The target is the TATA-box-binding protein from Thermoplasmata.

Target sequence: MVDVVVENIVVSAQVADEIDLDKLSKELPEAQYNPDLFPGLTIRSVSPRAAVILFSNGKAVCTGAKNIGDARDAVKKVCGMLGSKGFAVNKNPRVTVQNMVVSTNLKRDIDLGSIADSLKTKVEYEPERFPGLVYRTESDVVLLVFNSGRVVGTGGKSKKEMEMALKGLMEEISSIGVIEK

Starting nanobody, numbered sequentially like the target: DVQLVESGGGLVQPGGSLRLSCAASGRILVTLLDGWFRQAPGKAREFVVAIILGEKTNDAVSLEGRFTISRDNAKNTVYLQINSLRPEDTAVYYCASYGYDILDLDDSPPTSLYWGQGTLVTVSS

Modelled complex:
């Protein structure tokens, strides 16, 4: 079993029924808001480290945290701030994990060419354009595999889901055989 | 560099339909928000529709539900289905994504706004 590190967690929450972002931006000059470019208002936090994006339909998206506790804390801080400015908010919104990025190392050199030859349409490998191999699972999980044994993955909603996808990849790679340096 | 690429534009008759698609070329993007914008000749760019982590947001008020966004996470591709096309829908359509490359996980919250180069939709009778 390899050690899997969570590098980023994306969560969402319904923090209000609606939010007047134009009004909020006037009362919160440090926020990033340019509706000509995108309809979200971004509040960056240092403690916990995160970015919270608010939308006019009352949805919040939080990214940048490496654990669910920090993500929840960032959302809760924004709800408190909105309430203090007179916005009608859900003071304790349900926070849902929507995506995460993980990394691991298989601790061996990987022959990506042999994997691509064996797995064919299950993978994308164009080393002249990108040195990594893209392994797409039947779920939303995608894994990038490098010849050093480093793997970066995304698309799962829990660490366990990502670990299961990695186990599946390792089983397929083992059946093909790998080349050690 | 991440590059979004639109496809599916073209010439269509009023009342017709088109499906536009948008994907990152050669990179894996985690997107927090995907959206479509359009710019008609001589007009400002306007918001069309967006999807937030798999949930559709509001359309622009004037679109009357004729525009449907969807996302295929396995293909990392965003779609715009445009129905009942009208001459006033003639525009360059841009996809945009707010998110990050999964390989760019430095100390900052790693978010950037990515745009496509646009695809022309022409509606003429």
């Amino acid at each position: 079993m390899v050690d899997v590190v969570v590098e980023n967690i994306v969560v969402s929450a319904q923090v209000a029924d609606e939010i007047d972002l134009d009004k909020l931006s006037k009362e919160l000059p440090e926020a990033q808001y340019n509706p000509d470019l995108f309809p979200g208002l971004t509040i960056r936090s240092v403690s916990p480290r995160a970015a919270v994006i608010l939308f006019s339909n009352g949805k919040a998206v939080c990214t940048g945290a490496k654990n669910i506790g920090d993500a929840r804390d960032a959302v809760k801080k924004v709800c408190g701030m909105l309430g203090s400015k007179g916005f009608a908010v859900n003071k304790n919104p349900r926070v849902t994990v929507q995506n995460m990025v993980v990394s691991t190392n298989l601790k061996r050199d990987i022959d990506l060419g042999s994997i691509a030859d064996s797995l064919k349409t299950k993978v994308e490998y164009e080393p002249e354009r990108f040195p990594g191999l893209v392994y797409r699972t039947e779920s939303d999980v995608v894994l990038l595999v490098f010849n050093s044994g480093r793997v970066v993955g995304t698309g799962g909603k829990s660490k366990k889901e990502m670990e299961m996808a990695l186990k599946g990849l390792m089983e397929e790679i083992s059946s093909i055989g790998v080349i050690e340096k | 560099d991440v590059q979004l690429v639109e496809s599916g534009g073209g010439l269509v008759q009023p009342g017709g339909s088109l499906r536009l698609s948008c994907a990152a070329s050669g990179r894996i993007l985690v997107t927090l928000l995907d959206g479509w914008f359009r710019q008609a000749p001589g007009k400002a760019r306007e918001f069309v529709v967006a999807i937030i982590l798999g949930e559709k947001t509001n359309d622009a008020v004037s679109l009357e539900g004729r525009f449907t966004i969807s996302r295929d996470n396995a293909k990392n591709t965003v779609y715009l289905q445009i129905n009942s096309l009208r001459p006033e829908d003639t525009a360059v359509y841009y996809c945009a994504s707010y998110g990050y490359d999964i390989l760019d996980l430095d100390d900052s919250p790693p978010t950037s706004l990515y745009w496509g180069q646009g695809t022309l939709v022409t509606v003429s009778s």

Every structure and change in binding described here is a computed prediction, with nothing measured in the lab.

Is L105F, in the binder's CDR3, predicted to be enhancing, neutral or detrimental for affinity? Detrimental. In the template, meaning the best design so far, L105 rests against the target's E7 and V101. Phenylalanine keeps the position hydrophobic but is larger and more rigid. The variant has no reliable docked structure, so the cause is uncertain.

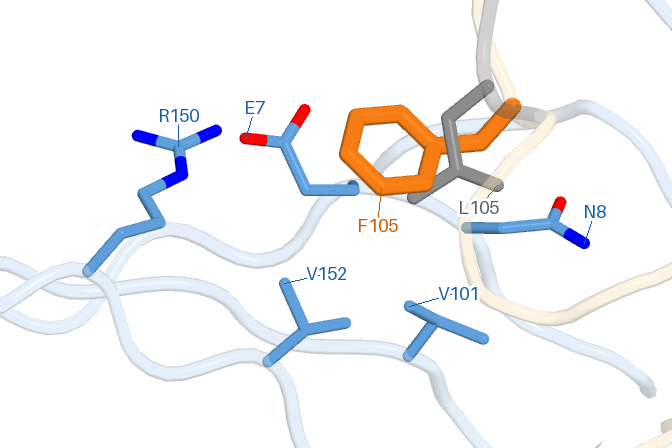
L105F near the target's E7, V101 and R150, with the old side chain gray, the new one orange and target residues blue. In every panel, a dashed line is a polar contact in that particular model; the discussion ignores those that don't recur across predictions.

Could you say whether I102H, also in CDR3, is a favourable change in the prediction? No, it is strongly unfavourable. The binder's I102 lies on a largely nonpolar patch of target strands formed by V101, L144, V152 and T154. The variant cannot be placed with confidence, but a polar imidazole ring is probably a poor substitute for an aliphatic side chain here.

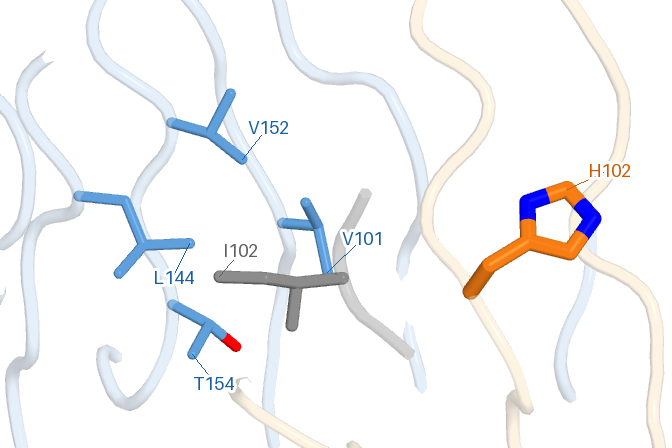
I102H overlaid on the template's pose, with the target's V101, L144, V152 and T154.

Would L32I in CDR1, together with L105I in CDR3, be expected to hurt the binder's grip? Yes, predicted binding weakens greatly. The binder's L32 touches the target's V10, V61 and T63, while L105 touches E7 and V101. Isoleucine branches closer to the backbone than leucine, which could spoil either fit. No dependable pose emerges, and neither mutation can be blamed individually.

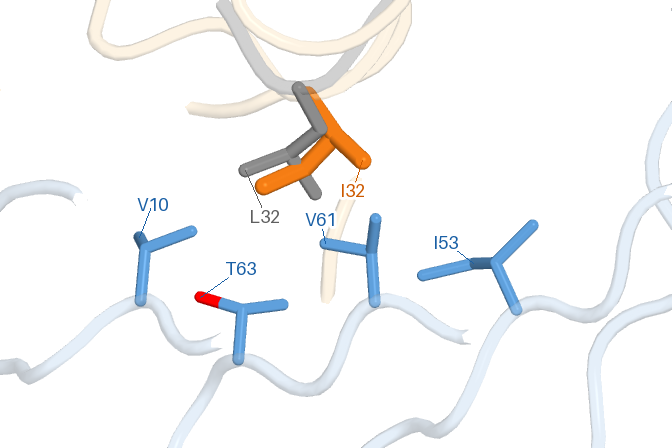
L32I with the target's V10, I53, V61 and T63.

How would you classify the predicted effect of P110Y in CDR3? Detrimental. The binder's P110 only grazes the target's N8, so lost contacts hardly explain the result, and the variant's placement is uncertain. Proline may help hold the loop in shape, or tyrosine may be too bulky.

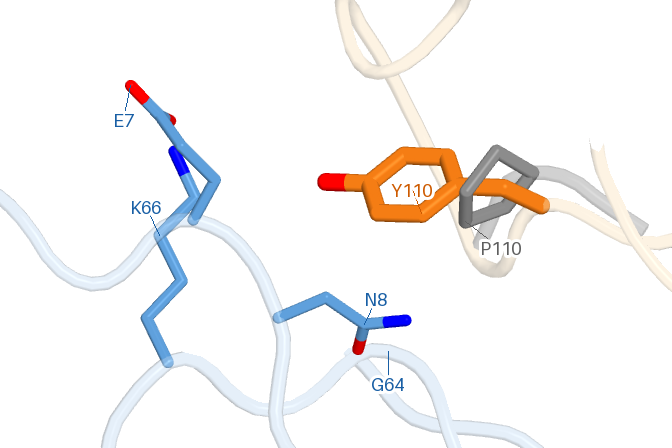
P110Y with the target's E7, N8, G64 and K66.

Is the CDR3 mutation Y98F favourable for modelled binding? It is neutral, and the template keeps its tyrosine. Both rings lie against the target's F38 and I53. With that packing preserved, the hydroxyl appears dispensable in this design.

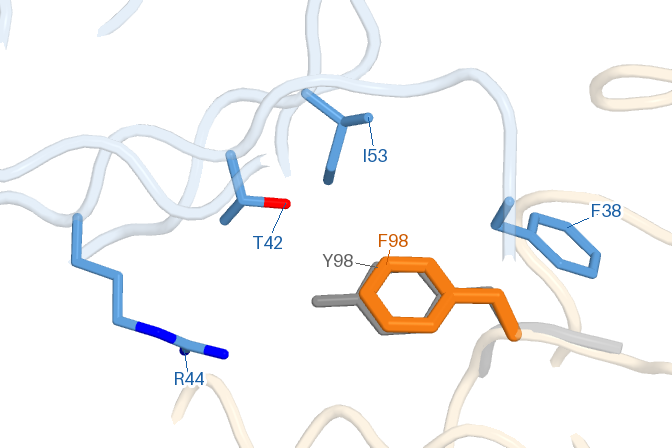
Y98F with the target's F38, T42, R44 and I53.

Would L103I in CDR3 be expected to loosen the binder's hold? Yes, predicted binding weakens. The binder's L103 nestles among the target's F130, L144, F146 and V152. The variant gives no trustworthy pose, but since the two side chains are isomers, this hydrophobic site probably discriminates by shape.

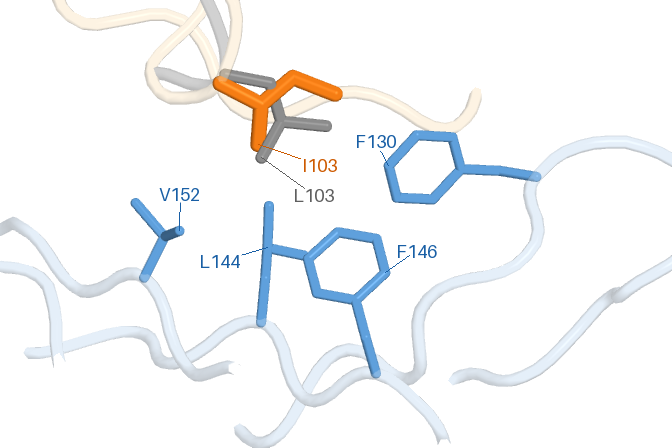
L103I with the target's F130, L144, F146 and V152.

Is L105Y in CDR3 enhancing, neutral or detrimental for predicted affinity? Enhancing, and this variant becomes the template. Tyrosine keeps leucine's contacts with the target's E7 and V101, extends to V152 and forms a hydrogen bond with R150. Because phenylalanine fared worse here, the hydroxyl probably makes the difference, anchoring the ring at the polar edge of a hydrophobic patch. Elsewhere, the binder's I28 and I102 leave the target's L144 and touch V134 and G153, respectively.

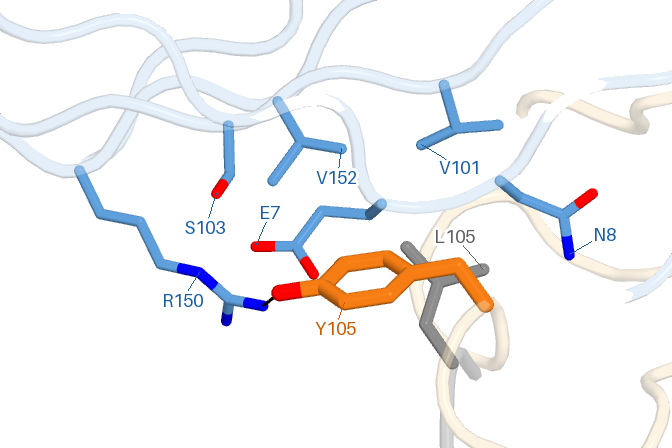
L105Y with the target's E7, V101, R150 and V152.

Could you say whether Y105E, at the same position, is predicted to favour binding? No, it is strongly unfavourable. Glutamate might in principle pair with the target's R150, but it gives up the ring that covers V101 and V152 and brings negative charge near E7. Either could matter, though the variant has no reliable pose to confirm it.

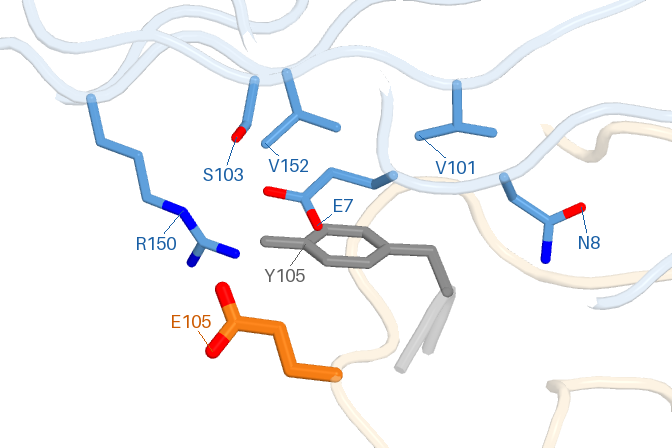
Y105E overlaid on the template's pose, with the target's E7, V101, R150 and V152.

Would I28N in CDR1 hurt the modelled grip? Yes, severely. The binder's I28 rests on the target's V134, whereas asparagine only brushes F130 and L144. The neighbouring binder residue R27 also moves off F130 and onto V134, forming a salt bridge with the target's E124 but approaching the like charge of R136. Losing a nonpolar contact seems to unsettle this part of the loop.

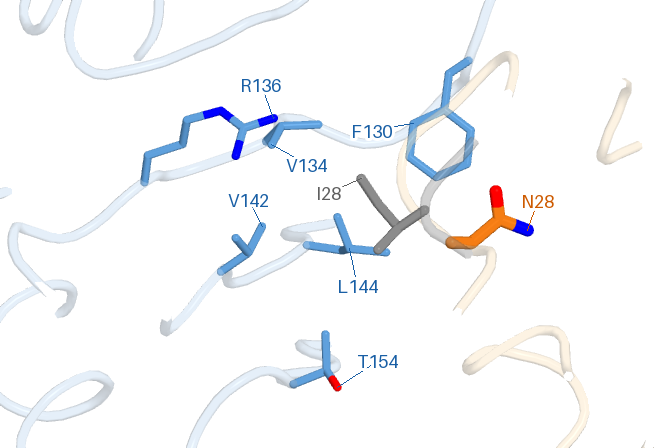
I28N with the target's F130, V134, R136 and L144.

How would you classify the predicted effect of G26Q and R27I together in CDR1? Strongly detrimental. The binder's G26 scarcely meets the target's R129 and F130, and glutamine adds a hydrogen bond to the R129 backbone. However, R27 lies against F130, while its replacement only skims V134, R136, V142 and L144. The binder's I28 shifts onto F130, and V30 loses the target's T154. The new bond evidently does not offset the other changes, but this round cannot separate the two mutations.

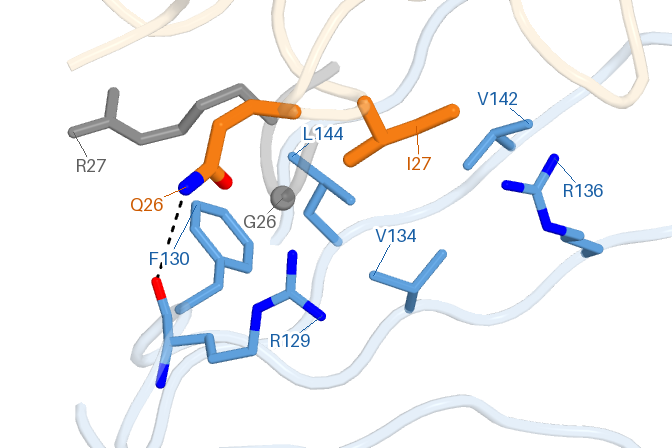
G26Q and R27I with the target's R129, F130, V134 and R136.

Is L33F in CDR1 a favourable change for predicted binding? No, it is unfavourable. Leucine and phenylalanine both contact the target's F38, P39 and F55. Nearby, however, the binder's L32 loses the target's V61, and framework residue F37 loses F38. The larger ring may displace its neighbours, at a cost that a new hydrogen bond from the binder's N73 to the target's D140 does not recover.

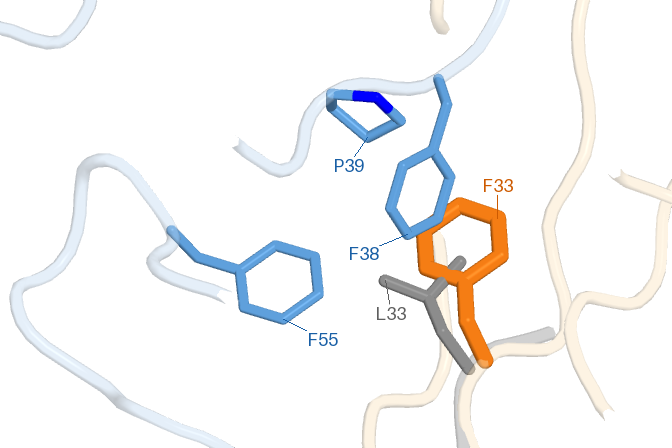
L33F with the target's F38, P39 and F55.

Would Y105W in CDR3 be expected to weaken binding? Yes, greatly. Tryptophan is aromatic and can donate a hydrogen bond, but it is wider than tyrosine and lacks a hydroxyl to accept one from the target's R150. With no dependable pose, a poor fit beside the target's E7, V101 and V152 remains an inference.

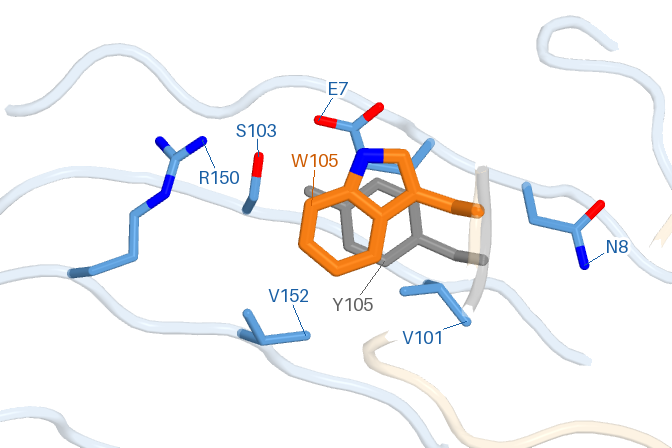
Y105W with the target's E7, V101, R150 and V152.

Is I102R in CDR3 enhancing, neutral or detrimental for computed affinity? Strongly detrimental. In the current template, I102 covers the target's V101, V152, G153 and T154, none of which can balance a positive charge. The variant's placement is uncertain, but arginine and histidine together suggest that this patch disfavours large polar side chains.

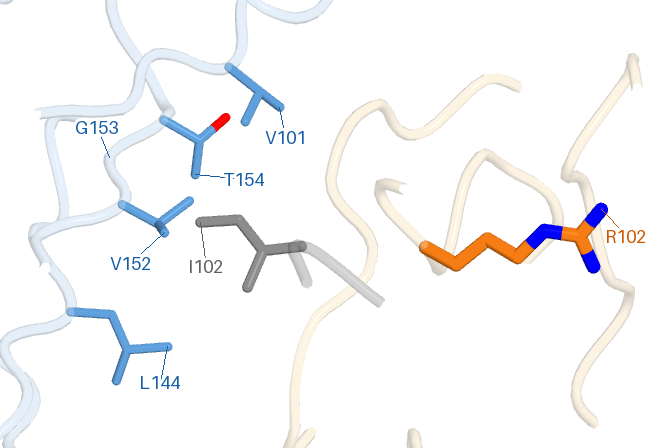
I102R overlaid on the template's pose, with the target's V101, V152, G153 and T154.

Could you say whether I28M in CDR1 is predicted to be favourable? No, it is strongly unfavourable. Methionine is nonpolar, like the isoleucine that touches the target's V134, yet the variant does not dock convincingly. Polarity alone therefore cannot explain both results at position 28. Isoleucine's compact, branched shape may be what supports the loop.

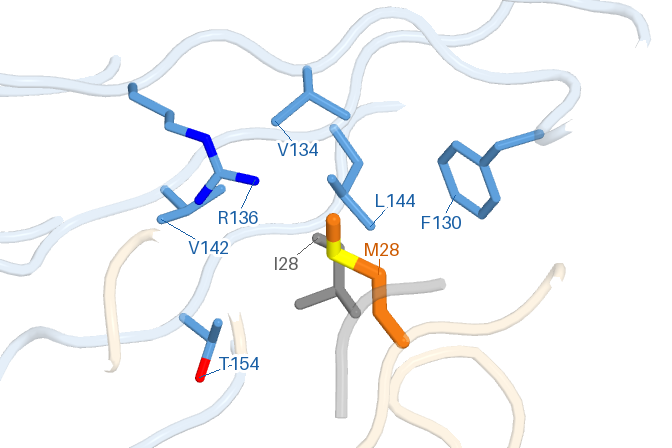
I28M with the target's F130, V134, V142 and L144.

Would R27I alone, in CDR1, hurt the predicted grip? Yes, badly, even without G26Q. Arginine's long chain and flat charged end can lie along an aromatic ring such as the target's F130. The shorter isoleucine probably cannot reproduce that contact, although this variant yields no reliable structure.

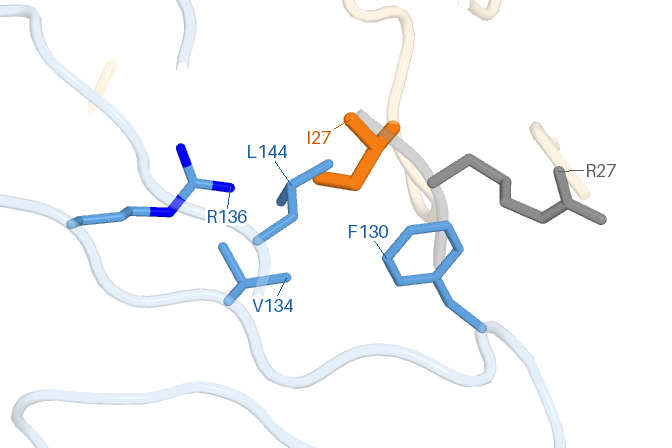
R27I with the target's F130, V134, R136 and L144.

How would you classify the predicted effect of T57S in CDR2 combined with Y98Q in CDR3? Enhancing, and both mutations enter the template. The binder's T57 forms a hydrogen bond with the target's N57, which serine only grazes. Glutamine at 98 does what tyrosine does in the outgoing template, contacting the target's F38 and I53 and hydrogen bonding to T42, so an aromatic ring appears unnecessary.

Elsewhere, the binder's L32 gains the target's I53, and the binder's I28 and I102 return to L144. The binder's I28 also leaves V134, and T111 loses its hydrogen bond to the target's R44. The benefit may come from this repacking, but the local contacts do not explain it and neither mutation can claim it alone.

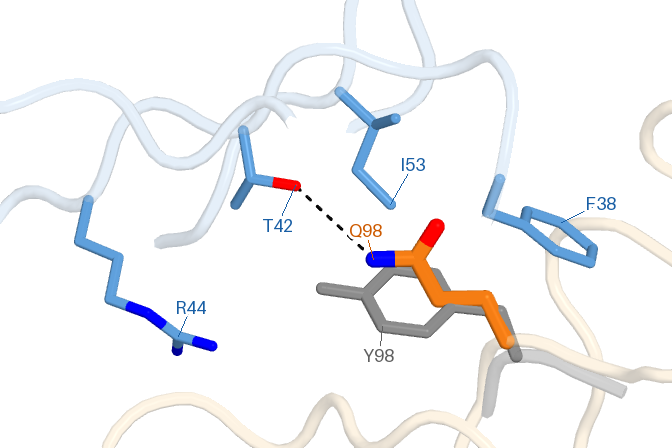
Y98Q with the target's F38, T42, R44 and I53.

Is the binder's L53I, in CDR2, a favourable change for modelled binding? Yes, and it is carried forward into the template. Both side chains touch the target's V10, V61 and Q98, so the difference seems to lie in their surroundings. The binder's V30 now reaches the target's N99, and the binder's E55 and N76 form hydrogen bonds with N57 and R136, respectively. Contacts from the binder's I102 to G153 and W115 to L37 disappear. Isoleucine may seat the binder a little differently on the target's strands.

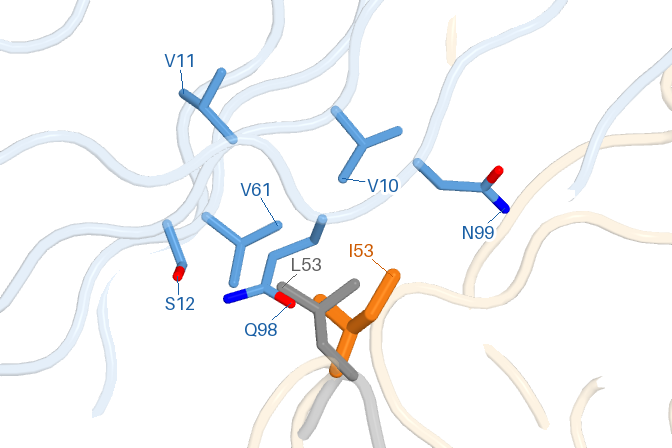
The binder's L53I with the target's V10, V61, Q98 and N99.

Would L33F in CDR1 be expected to hurt binding on this updated template? Yes, predicted binding weakens again. Phenylalanine retains leucine's contacts with the target's F38, P39 and F55, but the hydrogen bond between the binder's N76 and the target's R136 is lost. Similar outcomes on different templates suggest that extra bulk here disturbs the fit elsewhere.

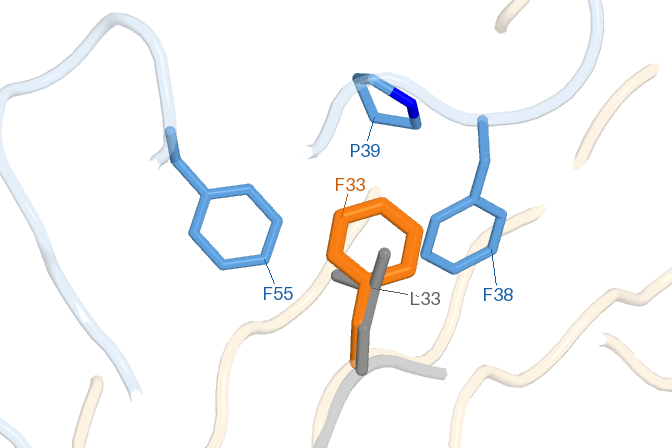
L33F with the target's F38, P39 and F55.

The best design overall carries L53I, T57S, Y98Q and L105Y. It is predicted to bind far better than the starting nanobody, and its interface is modelled with confidence.

Final sequence: DVQLVESGGGLVQPGGSLRLSCAASGRILVTLLDGWFRQAPGKAREFVVAIIIGEKSNDAVSLEGRFTISRDNAKNTVYLQINSLRPEDTAVYYCASQGYDILDYDDSPPTSLYWGQGTLVTVSS

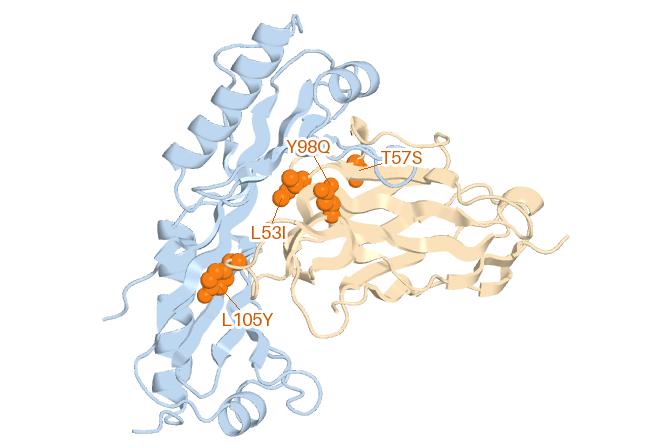
The whole final complex, with the target pale blue, the binder pale orange and side chains that differ from the start as orange spheres.

For this target, the predictions favour closely fitted aliphatic side chains on its hydrophobic strands, with polar bonds around the edges. In the binder's CDR3, they favour I102 against the target's V101, L144, V152 and T154, and L103 among F130, L144, F146 and V152. Position 105 does best with tyrosine, which combines nonpolar contact with a hydrogen bond to the target's R150. Position 98 accepts tyrosine, phenylalanine or, alongside T57S, glutamine against the target's F38 and I53.

In CDR1, the predictions favour R27 on the target's F130, isoleucine at 28, and L33 against F38, P39 and F55. The binder's L32 stays on the target's V10, I53, V61 and T63, though it is never tested alone. In CDR2, isoleucine at 53 is preferred over the target's V10, V61 and Q98.

The predictions argue against histidine or arginine at binder position 102, against phenylalanine, tryptophan or glutamate at 105, and against replacing R27 with isoleucine, I28 with asparagine or P110 with tyrosine. Even hydrophobic swaps such as I28M, L33F and L103I are disfavoured, so each side chain seems to need a matching shape as well as suitable chemistry.